# Substitutions in a minibinder against an archaeal exosome protein

Our target is an exosome protein from Candidatus Bathyarchaeota archaeon.

Here is its sequence: MKSRIAYVNLSFFAHATEDQEKVLAAARNLFPSGYADKVTFSRSKLNGEYNNPIIFFKAQVREPEIIRSLLLNISSNLPLTDKENLTRHLNLHLDGGNLYLRFDKQEAYRGRFKICMADPIRIHIRFKTSDPKEIRETCREIGLLYEEGIR

And here is the starting minibinder, 64 residues long: MSSKEFLRMMAEEEKEAIKKMSPDVLEAEAKQLEEEAKAMKKNLEVKKVLEELVEFYQEQLKKQ

Computed backbone of the complex, before any changes:
Amino acid sequence: MKSRIAYVNLSFFAHATEDQEKVLAAARNLFPSGYADKVTFSRSKLNGEYNNPIIFFKAQVREPEIIRSLLLNISSNLPLTDKENLTRHLNLHLDGGNLYLRFDKQEAYRGRFKICMADPIRIHIRFKTSDPKEIRETCREIGLLYEEGIR
Amino acid sequence: MSSKEFLRMMAEEEKEAIKKMSPDVLEAEAKQLEEEAKAMKKNLEVKKVLEELVEFYQEQLKKQ
């Protein structure tokens, strides 16, 4: 099956009061065991006007198997309520061929997934199409959406 | 609930979290949110809400 995703970007901050290695571990937990080691996270020190530096982490993943492992791990661990909200309001996460997800850093450190708005691990998924019907079907196939019909 | 109502609810919850952020977090998060809003080309309703949140971040920074 051909990949419908061109790449995935991850980005997140480690604030001055946070342990950088723990924050990195939180983001690495989005990948199944063994896959995170295949991803390179860059670090940039940001010196704000308030003299409390922040580390900005970034990664881009283009390898189809690693992208699939990330998305399946997310879909396997995303709470049903988050899937329901994502299904009902997918348009709020879309901009053309781009899908945006935000995950709670503290929950990710604990190996849990929860969609949040504040201080997230940011995930940007670039699809090879901008057709929202195709994007929705891809999201359904990987299990990010709540399936209609009860089994 | 409609998507418009859900988006408004999420924005108001974000504002409550923003009020609790330290100045360094406010500055860094505002810059990233502004870049995200600038990158949005088609979803203008979400873009507008992101711009509103950036202004709210800046208001909180002034209180520092």
């Amino acid at each position: 099956m051909k990949s419908r995703i061109a790449y995935v970007n991850l980005s997140f901050f480690a604030h001055a009061t946070e342990d950088q290695e723990k924050v990195l571990a939180a983001a690495r937990n989005l990948f199944p065991s063994g896959y995170a080691d295949k991803v390179t996270f860059s670090r940039s020190k940001l010196n704000g006007e308030y003299n409390n530096p922040i580390i900005f982490f970034k990664a881009q993943v283009r390898e189809p198997e690693i992208i699939r492992s990330l998305l399946l791990n997310i879909s396997s661990n995303l709470p049903l309520t988050d899937k329901e909200n994502l299904t009902r309001h997918l348009n709020l996460h879309l901009d053309g061929g781009n899908l945006y997800l935000r995950f709670d850093k503290q929950e990710a450190y604990r190996g849990r997934f929860k969609i949040c708005m504040a201080d997230p691990i940011r995930i940007h998924i670039r699809f090879k199409t901008s057709d929202p019907k195709e994007i929705r079907e891809t999201c359904r196939e990987i299990g990010l959406l709540y399936e209609e019909g009860i089994r | 609930m409609s998507s418009k109502e859900f988006l408004r609810m999420m924005a108001e919850e974000e504002k409550e979290a923003i009020k609790k952020m330290s100045p360094d977090v406010l500055e860094a998060e505002a810059k990233q949110l502004e870049e995200e809003a600038k990158a949005m080309k088609k979803n203008l309703e979400v873009k507008k809400v992101l711009e509103e949140l950036v202004e709210f971040y800046q208001e909180q920074l002034k209180k520092q």

Every structure and binding outcome we discuss is predicted by a model rather than measured.

## R8Y/E45L

The short version for R8Y/E45L: likely no change in predicted binding. Binder position 8, in helix 1, makes no lasting contact with the target as either arginine or tyrosine. In helix 3, the new L45 only grazes the target's L92, while binder F6 loses its packing against that same leucine. The starting design remains the current lead.

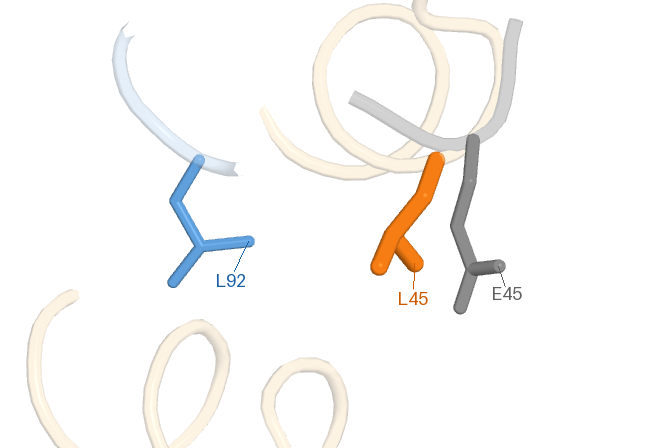
E45L beside target L92, with the old side chain in gray, the new one in orange and the target residue in blue. In every panel, a dashed line is a polar contact in that particular model; a bond that most other predictions lack is treated as absent in the text.

## Q32M/K38E

In the prediction, Q32M/K38E appears to impair binding to the target. Binder Q32, in helix 2, rests against target F13 and F56; methionine keeps both and also reaches target R122. Binder position 38 stays out of contact. Elsewhere, binder E14 gains a hydrogen bond to the backbone of target M117, and binder N43 stops packing against target D95. This mix of gains and losses offers no clear explanation.

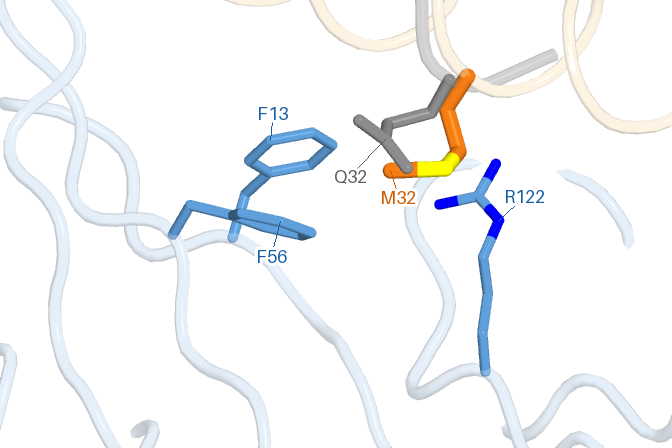
Q32M with target residues F13, F56 and R122.

## P23E/V46W

Per the model, binding after P23E/V46W, relative to the current lead, moves sharply downward. In the lead, binder P23 in helix 2 sits against target Y50, and binder V46 in helix 3 against target L92. The mutant cannot be placed reliably, so we have no new contacts to inspect. Tryptophan may be too bulky for the valine's space, or glutamate may be a poor replacement for proline's nonpolar ring.

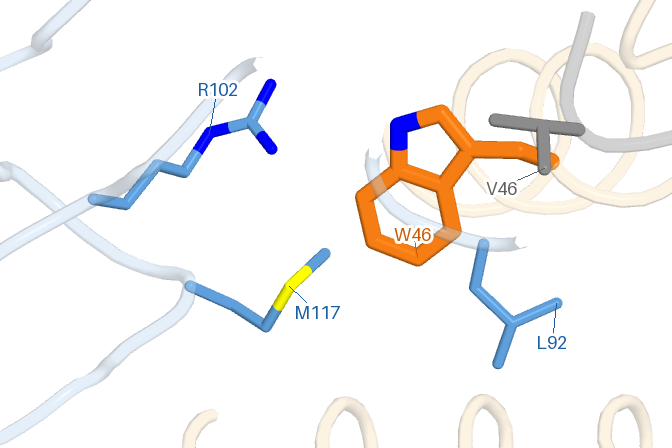
V46W with target residues L92, R102 and M117.

## F6R/Q32F

The short version for F6R/Q32F: likely worse binding, as modelled. In binder helix 1, R6 lies against target N85, H89 and L92, just as phenylalanine does. Binder F32 keeps target F13 and F56 and adds R122. The contacts alone don't explain the decline, though putting a charge where an aromatic ring was could carry a cost.

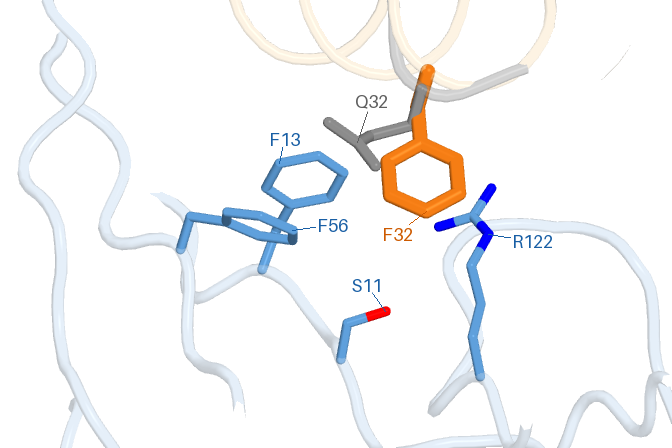
Q32F among target residues S11, F13, F56 and R122.

## M10I/P23Q/D24N/K41R

M10I/P23Q/D24N/K41R appears to impair predicted binding. All four positions touch the target in the lead. Binder M10 meets target M117, binder P23 and D24 gather around target Y50, with D24 also hydrogen bonding to target N52, and the backbone of binder K41 bonds to target D95. The model finds no trustworthy arrangement for the mutant, and we cannot single out a cause.

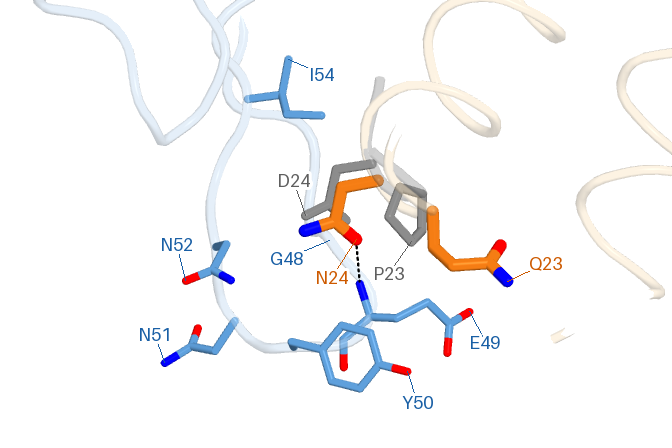
D24N and P23Q near target residues including Y50, N52 and I54.

## F6H/D24N

Per the model, binding after F6H/D24N moves neither up nor down to any clear degree. Binder H6 keeps a ring against target H89 and L92 but lets go of N85. Binder N24 still touches target N52 and I54, without the hydrogen bond to N52 or the packing against Y50. We can infer that these particular contacts are dispensable, unless the two substitutions offset each other.

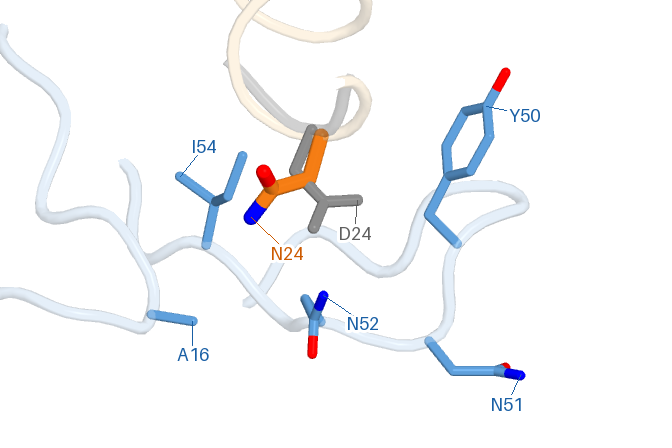
D24N with target residues including Y50, N52 and I54.

## S3L/V25F/A28I/Q32E

The short version for S3L/V25F/A28I/Q32E: much worse binding is expected. Binder S3, in helix 1, hydrogen bonds to target H89 and N91, which a leucine side chain cannot do. Along helix 2, the lead's V25 touches target H15, and its A28 and Q32 touch target F13. Extra bulk and charge might disrupt that fit, but the mutant's placement is too uncertain to tell.

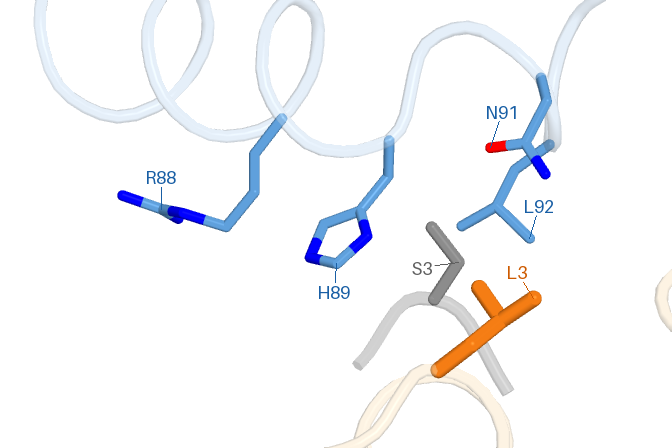
S3L with target residues R88, H89, N91 and L92.

## M10G/N43R

M10G/N43R appears to impair modelled binding severely. Consider what N43 does from the binder's loop between helices 2 and 3: it hydrogen bonds to the backbone of target N91 and L94, while its own backbone bonds to target D95. Arginine may be too long for that spot. Glycine, meanwhile, removes the side chain touching target M117 and tends to destabilize helices. With no dependable structure for the mutant, either could be responsible.

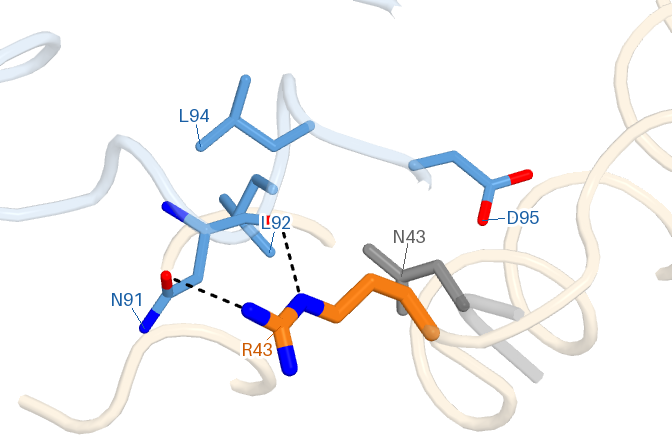
N43R with target residues N91, L92, L94 and D95.

## V25N/Q32I

Per the model, binding after V25N/Q32I moves downward from the current lead. Binder N25 adds a hydrogen bond to its neighbor, target H15, and binder I32 adds target R122 to its packing against F13 and F56. Farther away, though, binder F6 loses target L92, and binder N43 no longer packs against target D95. Those losses may outweigh the local gains.

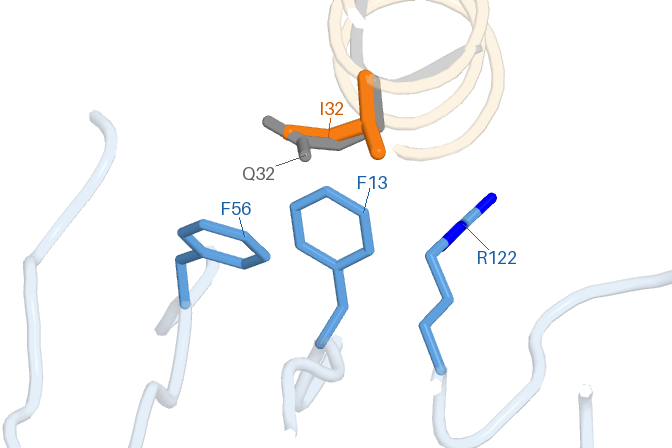
Q32I beside target residues F13, F56 and R122.

## A28W/A39K/M40E/N43Y

The short version for A28W/A39K/M40E/N43Y: likely far worse binding, by prediction. In the lead, little A28 fits against target F13, A39 brushes target D95, and loop residue M40 lies on target D95 and Y100. The mutant has no reliable docked position. Plausibly, tryptophan crowds the target's F13, glutamate repels its D95, or tyrosine breaks the hydrogen bonds of binder N43.

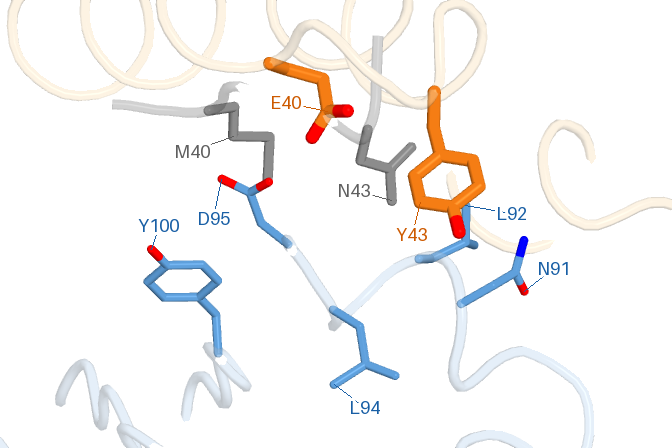
N43Y and M40E with target residues N91, L92, L94, D95 and Y100.

## V25T/A39Y

V25T/A39Y appears to weaken predicted binding greatly. Threonine is about valine's size, but brings a hydroxyl to the contact with target H15. Tyrosine puts a large ring at the end of binder helix 2, where alanine just reaches target D95. Crowding beside the binder's loop is a reasonable guess, although the model settles on no clear complex to check it against.

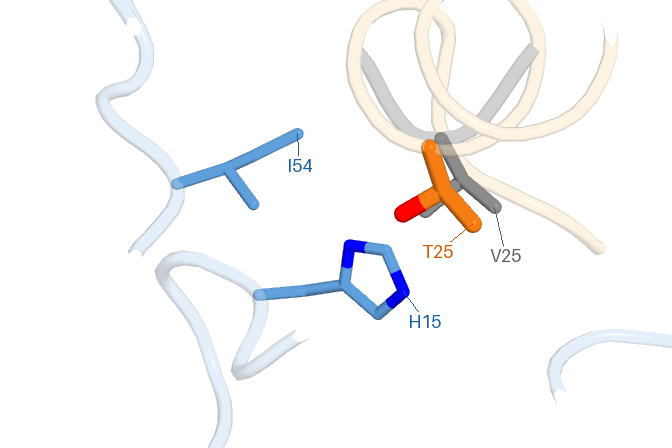
V25T with target residues H15 and I54.

## P23L/Q32I/K42R/V46I

Per the model, binding after P23L/Q32I/K42R/V46I moves steeply downward. In the lead, P23 meets target Y50, Q32 meets target F13 and F56, K42 bonds through its backbone to target D95, and V46 meets target L92. Two of these substitutions look conservative, yet the combination cannot be docked with confidence, and the cause stays open.

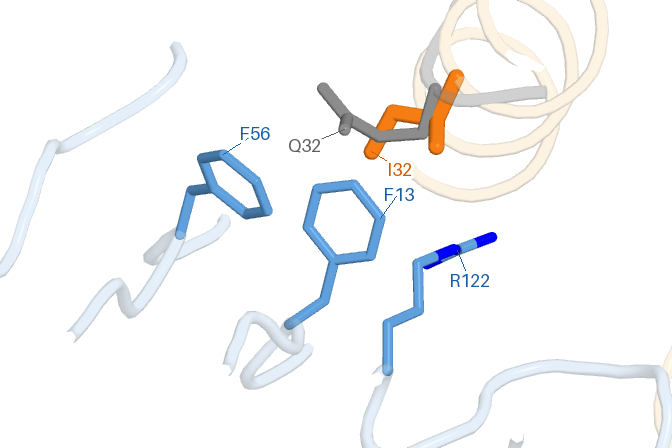
Q32I and the target's F13, F56 and R122.

## E27A/Q32M

The short version for E27A/Q32M: likely worse binding, the model says. Binder E27, in helix 2, sits near the like charge of target E49, but also bonds to its backbone and rests against target Y50. Alanine removes the repulsion and those contacts together. Binder M32 again adds target R122, while binder D24 loses its bond to target N52 and binder N43 its packing against target D95. Simply deleting the charge seems insufficient in this pairing.

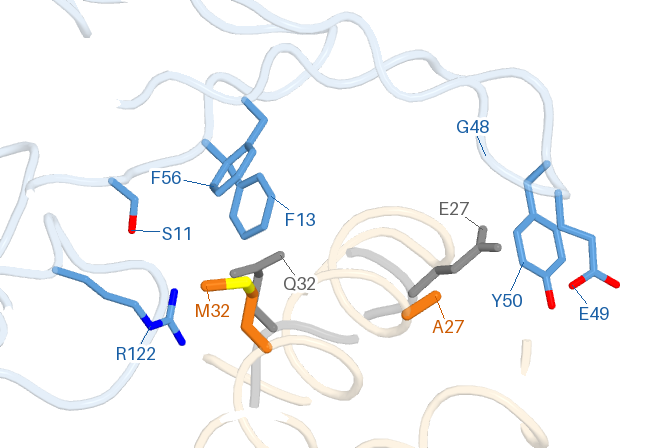
Q32M and E27A with target residues including F13, E49, Y50, F56 and R122.

## E14Q/E45L

E14Q/E45L appears to improve predicted binding to the target. In binder helix 1, E14 rests against target M117. Glutamine keeps that contact, extends it to target A118 and hydrogen bonds to the A118 backbone. An amide can donate hydrogen bonds as well as accept them, which may suit this target loop. Binder L45 again only skims target L92, and binder E36 gains packing against target R122.

Since E45L makes no evident difference alongside R8Y, E14Q is the likelier contributor, though we never see it alone. This mutant becomes the current lead, with both substitutions carried forward.

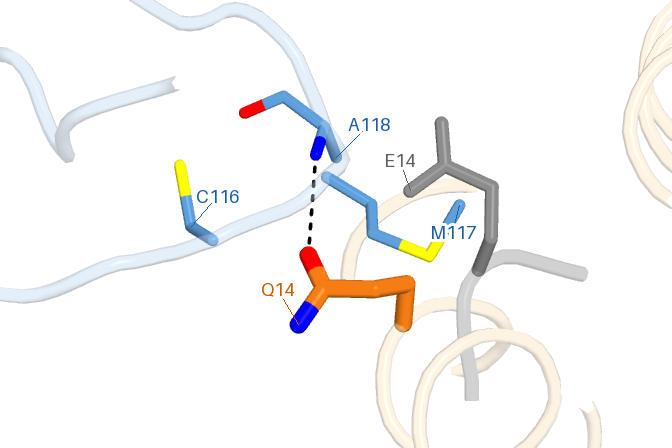
E14Q with target residues C116, M117 and A118.

## R8Y/E27K/Q32M/E51K

Per the model, binding after R8Y/E27K/Q32M/E51K, relative to the current lead, moves upward. Binder K27 trades a backbone hydrogen bond and a like-charge pairing for a salt bridge with target E49. Binder M32 covers target F13, F56 and R122, where this lead's glutamine reaches only F13 and R122. Binder Y8 and K51 make no lasting contact, and binder D24 picks up target G48.

The charge reversal is an attractive explanation, as both earlier mutants containing Q32M fare worse, but it is not isolated. All four substitutions pass into the current lead.

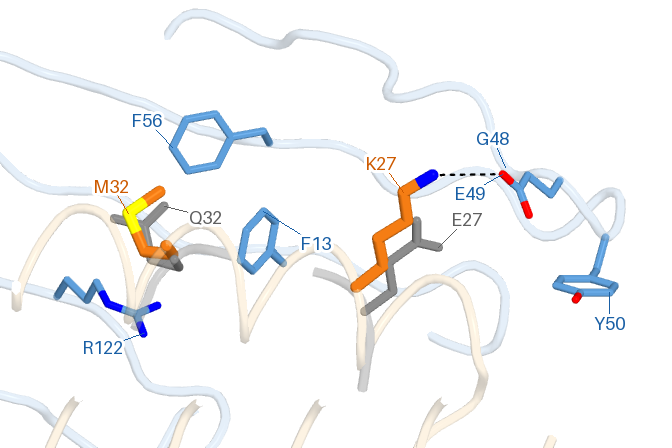
Q32M and E27K with target residues including F13, E49, F56 and R122.

## S3Q/V25Y/K42H/N43R

The short version for S3Q/V25Y/K42H/N43R: likely much worse computed binding. Binder Y25 gains plenty, including hydrogen bonds to target K105, D119 and the F13 backbone, and binder S22 now bonds to target H15. But look at the binder's loop. H42 and R43 both lose their backbone bonds to target D95, although R43 still bonds to the backbone of target N91 and L94. Binder M40 also leaves target Y100, and binder Q3 lacks serine's bond to target H89.

The loop's hold on the target may matter more than the added contacts. We keep the current lead.

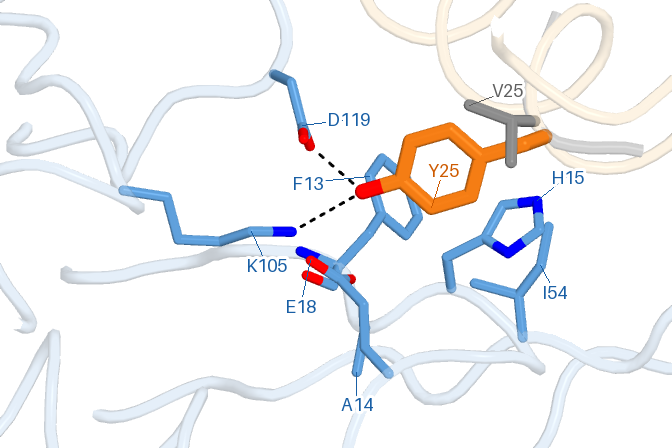
V25Y among target residues including F13, H15, I54, K105 and D119.

## E13Q/I18A

E13Q/I18A appears to improve modelled binding. Both positions are in binder helix 1: residue 13 has no regular target contact before or after, and alanine removes the faint touch of I18 on target A118. Between them, binder Q14 switches its hydrogen bond from the backbone of target A118 to that of M117. Perhaps the helix settles differently, but the contacts give no firm explanation. Both substitutions join the current lead.

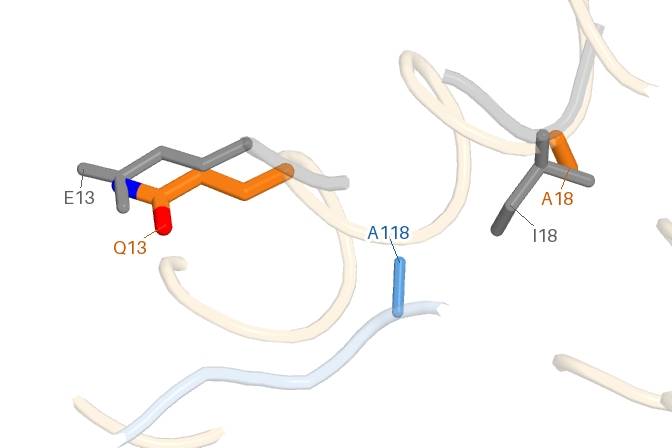
I18A and E13Q with target residue A118.

## K27R/E36A/K42R/L61F

Per the model, binding after K27R/E36A/K42R/L61F moves downward. Alanine removes the salt bridges from binder E36, in helix 2, to target R102 and R122. Binder R27, though still positive, only brushes target G48 and E49. Binder R42 keeps its backbone bond to target D95 and adds packing against G96, while binder position 61 loses a marginal touch on target Y50. The lost salt bridges are the probable cost, and the current lead stands.

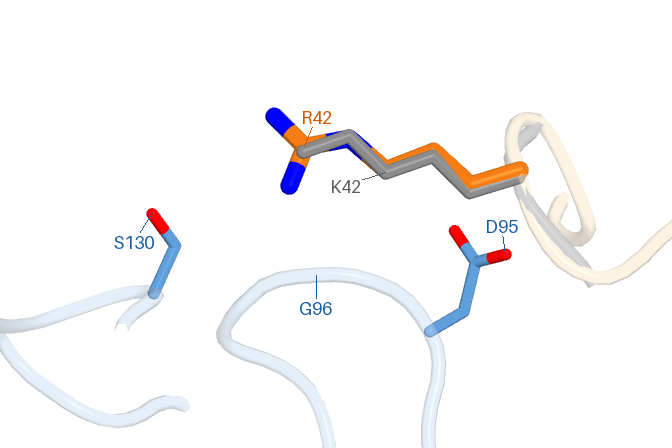
K42R with target residues D95, G96 and S130.

## What the predictions favor

Our best design overall carries R8Y/E13Q/E14Q/I18A/E27K/Q32M/E45L/E51K. It is predicted to bind far better than the start, and the model is confident about its interface.

Here is its sequence: MSSKEFLYMMAEQQKEAAKKMSPDVLKAEAKMLEEEAKAMKKNLLVKKVLKELVEFYQEQLKKQ

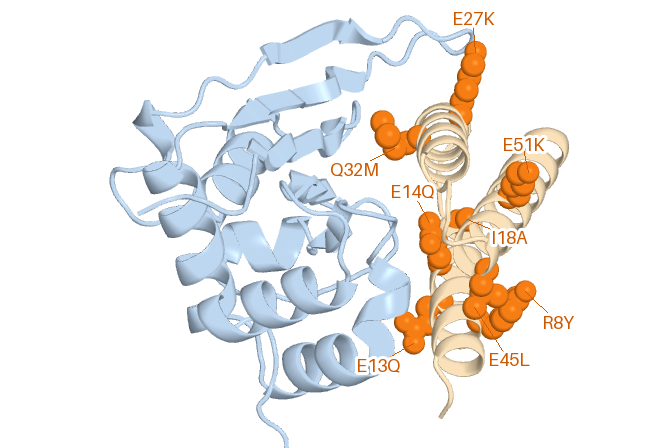
The whole final complex, with the target in pale blue, the binder in pale orange and side chains that differ from the start as orange spheres.

So what does this target want? Along binder helix 1, the predictions favor a small hydrogen-bonding residue at position 3 for target H89 and N91, nonpolar side chains at 6, 7 and 10, and a neutral amide at 14 beside target M117 and A118. Histidine also seems tolerated at 6.

Along helix 2, they favor complementary charges: lysine at 27 for target E49, and glutamates at 29 and 36 for target R122, with 36 also reaching R102. Compact binder residues P23, V25 and A28 fit against the target's rings Y50, H15 and F13, respectively. Methionine at 32 covers target F13 and F56, although it features in an improvement only alongside E27K and other substitutions.

In the binder's loop, they favor M40 against target Y100, backbone hydrogen bonds from positions 41 to 43 to target D95, and asparagine at 43, followed in helix 3 by a modestly sized V46 against target L92.

The cautions come from combined substitutions, so hold them loosely. Every mutant that alters binder S3, A28, A39, N43 or V46 is predicted to bind far worse, and every one that alters M10, P23 or V25 also loses ground. The predictions favor keeping bulk out of the compact positions, preserving the salt bridges, and avoiding new contacts that come at the expense of the loop's hold on target D95.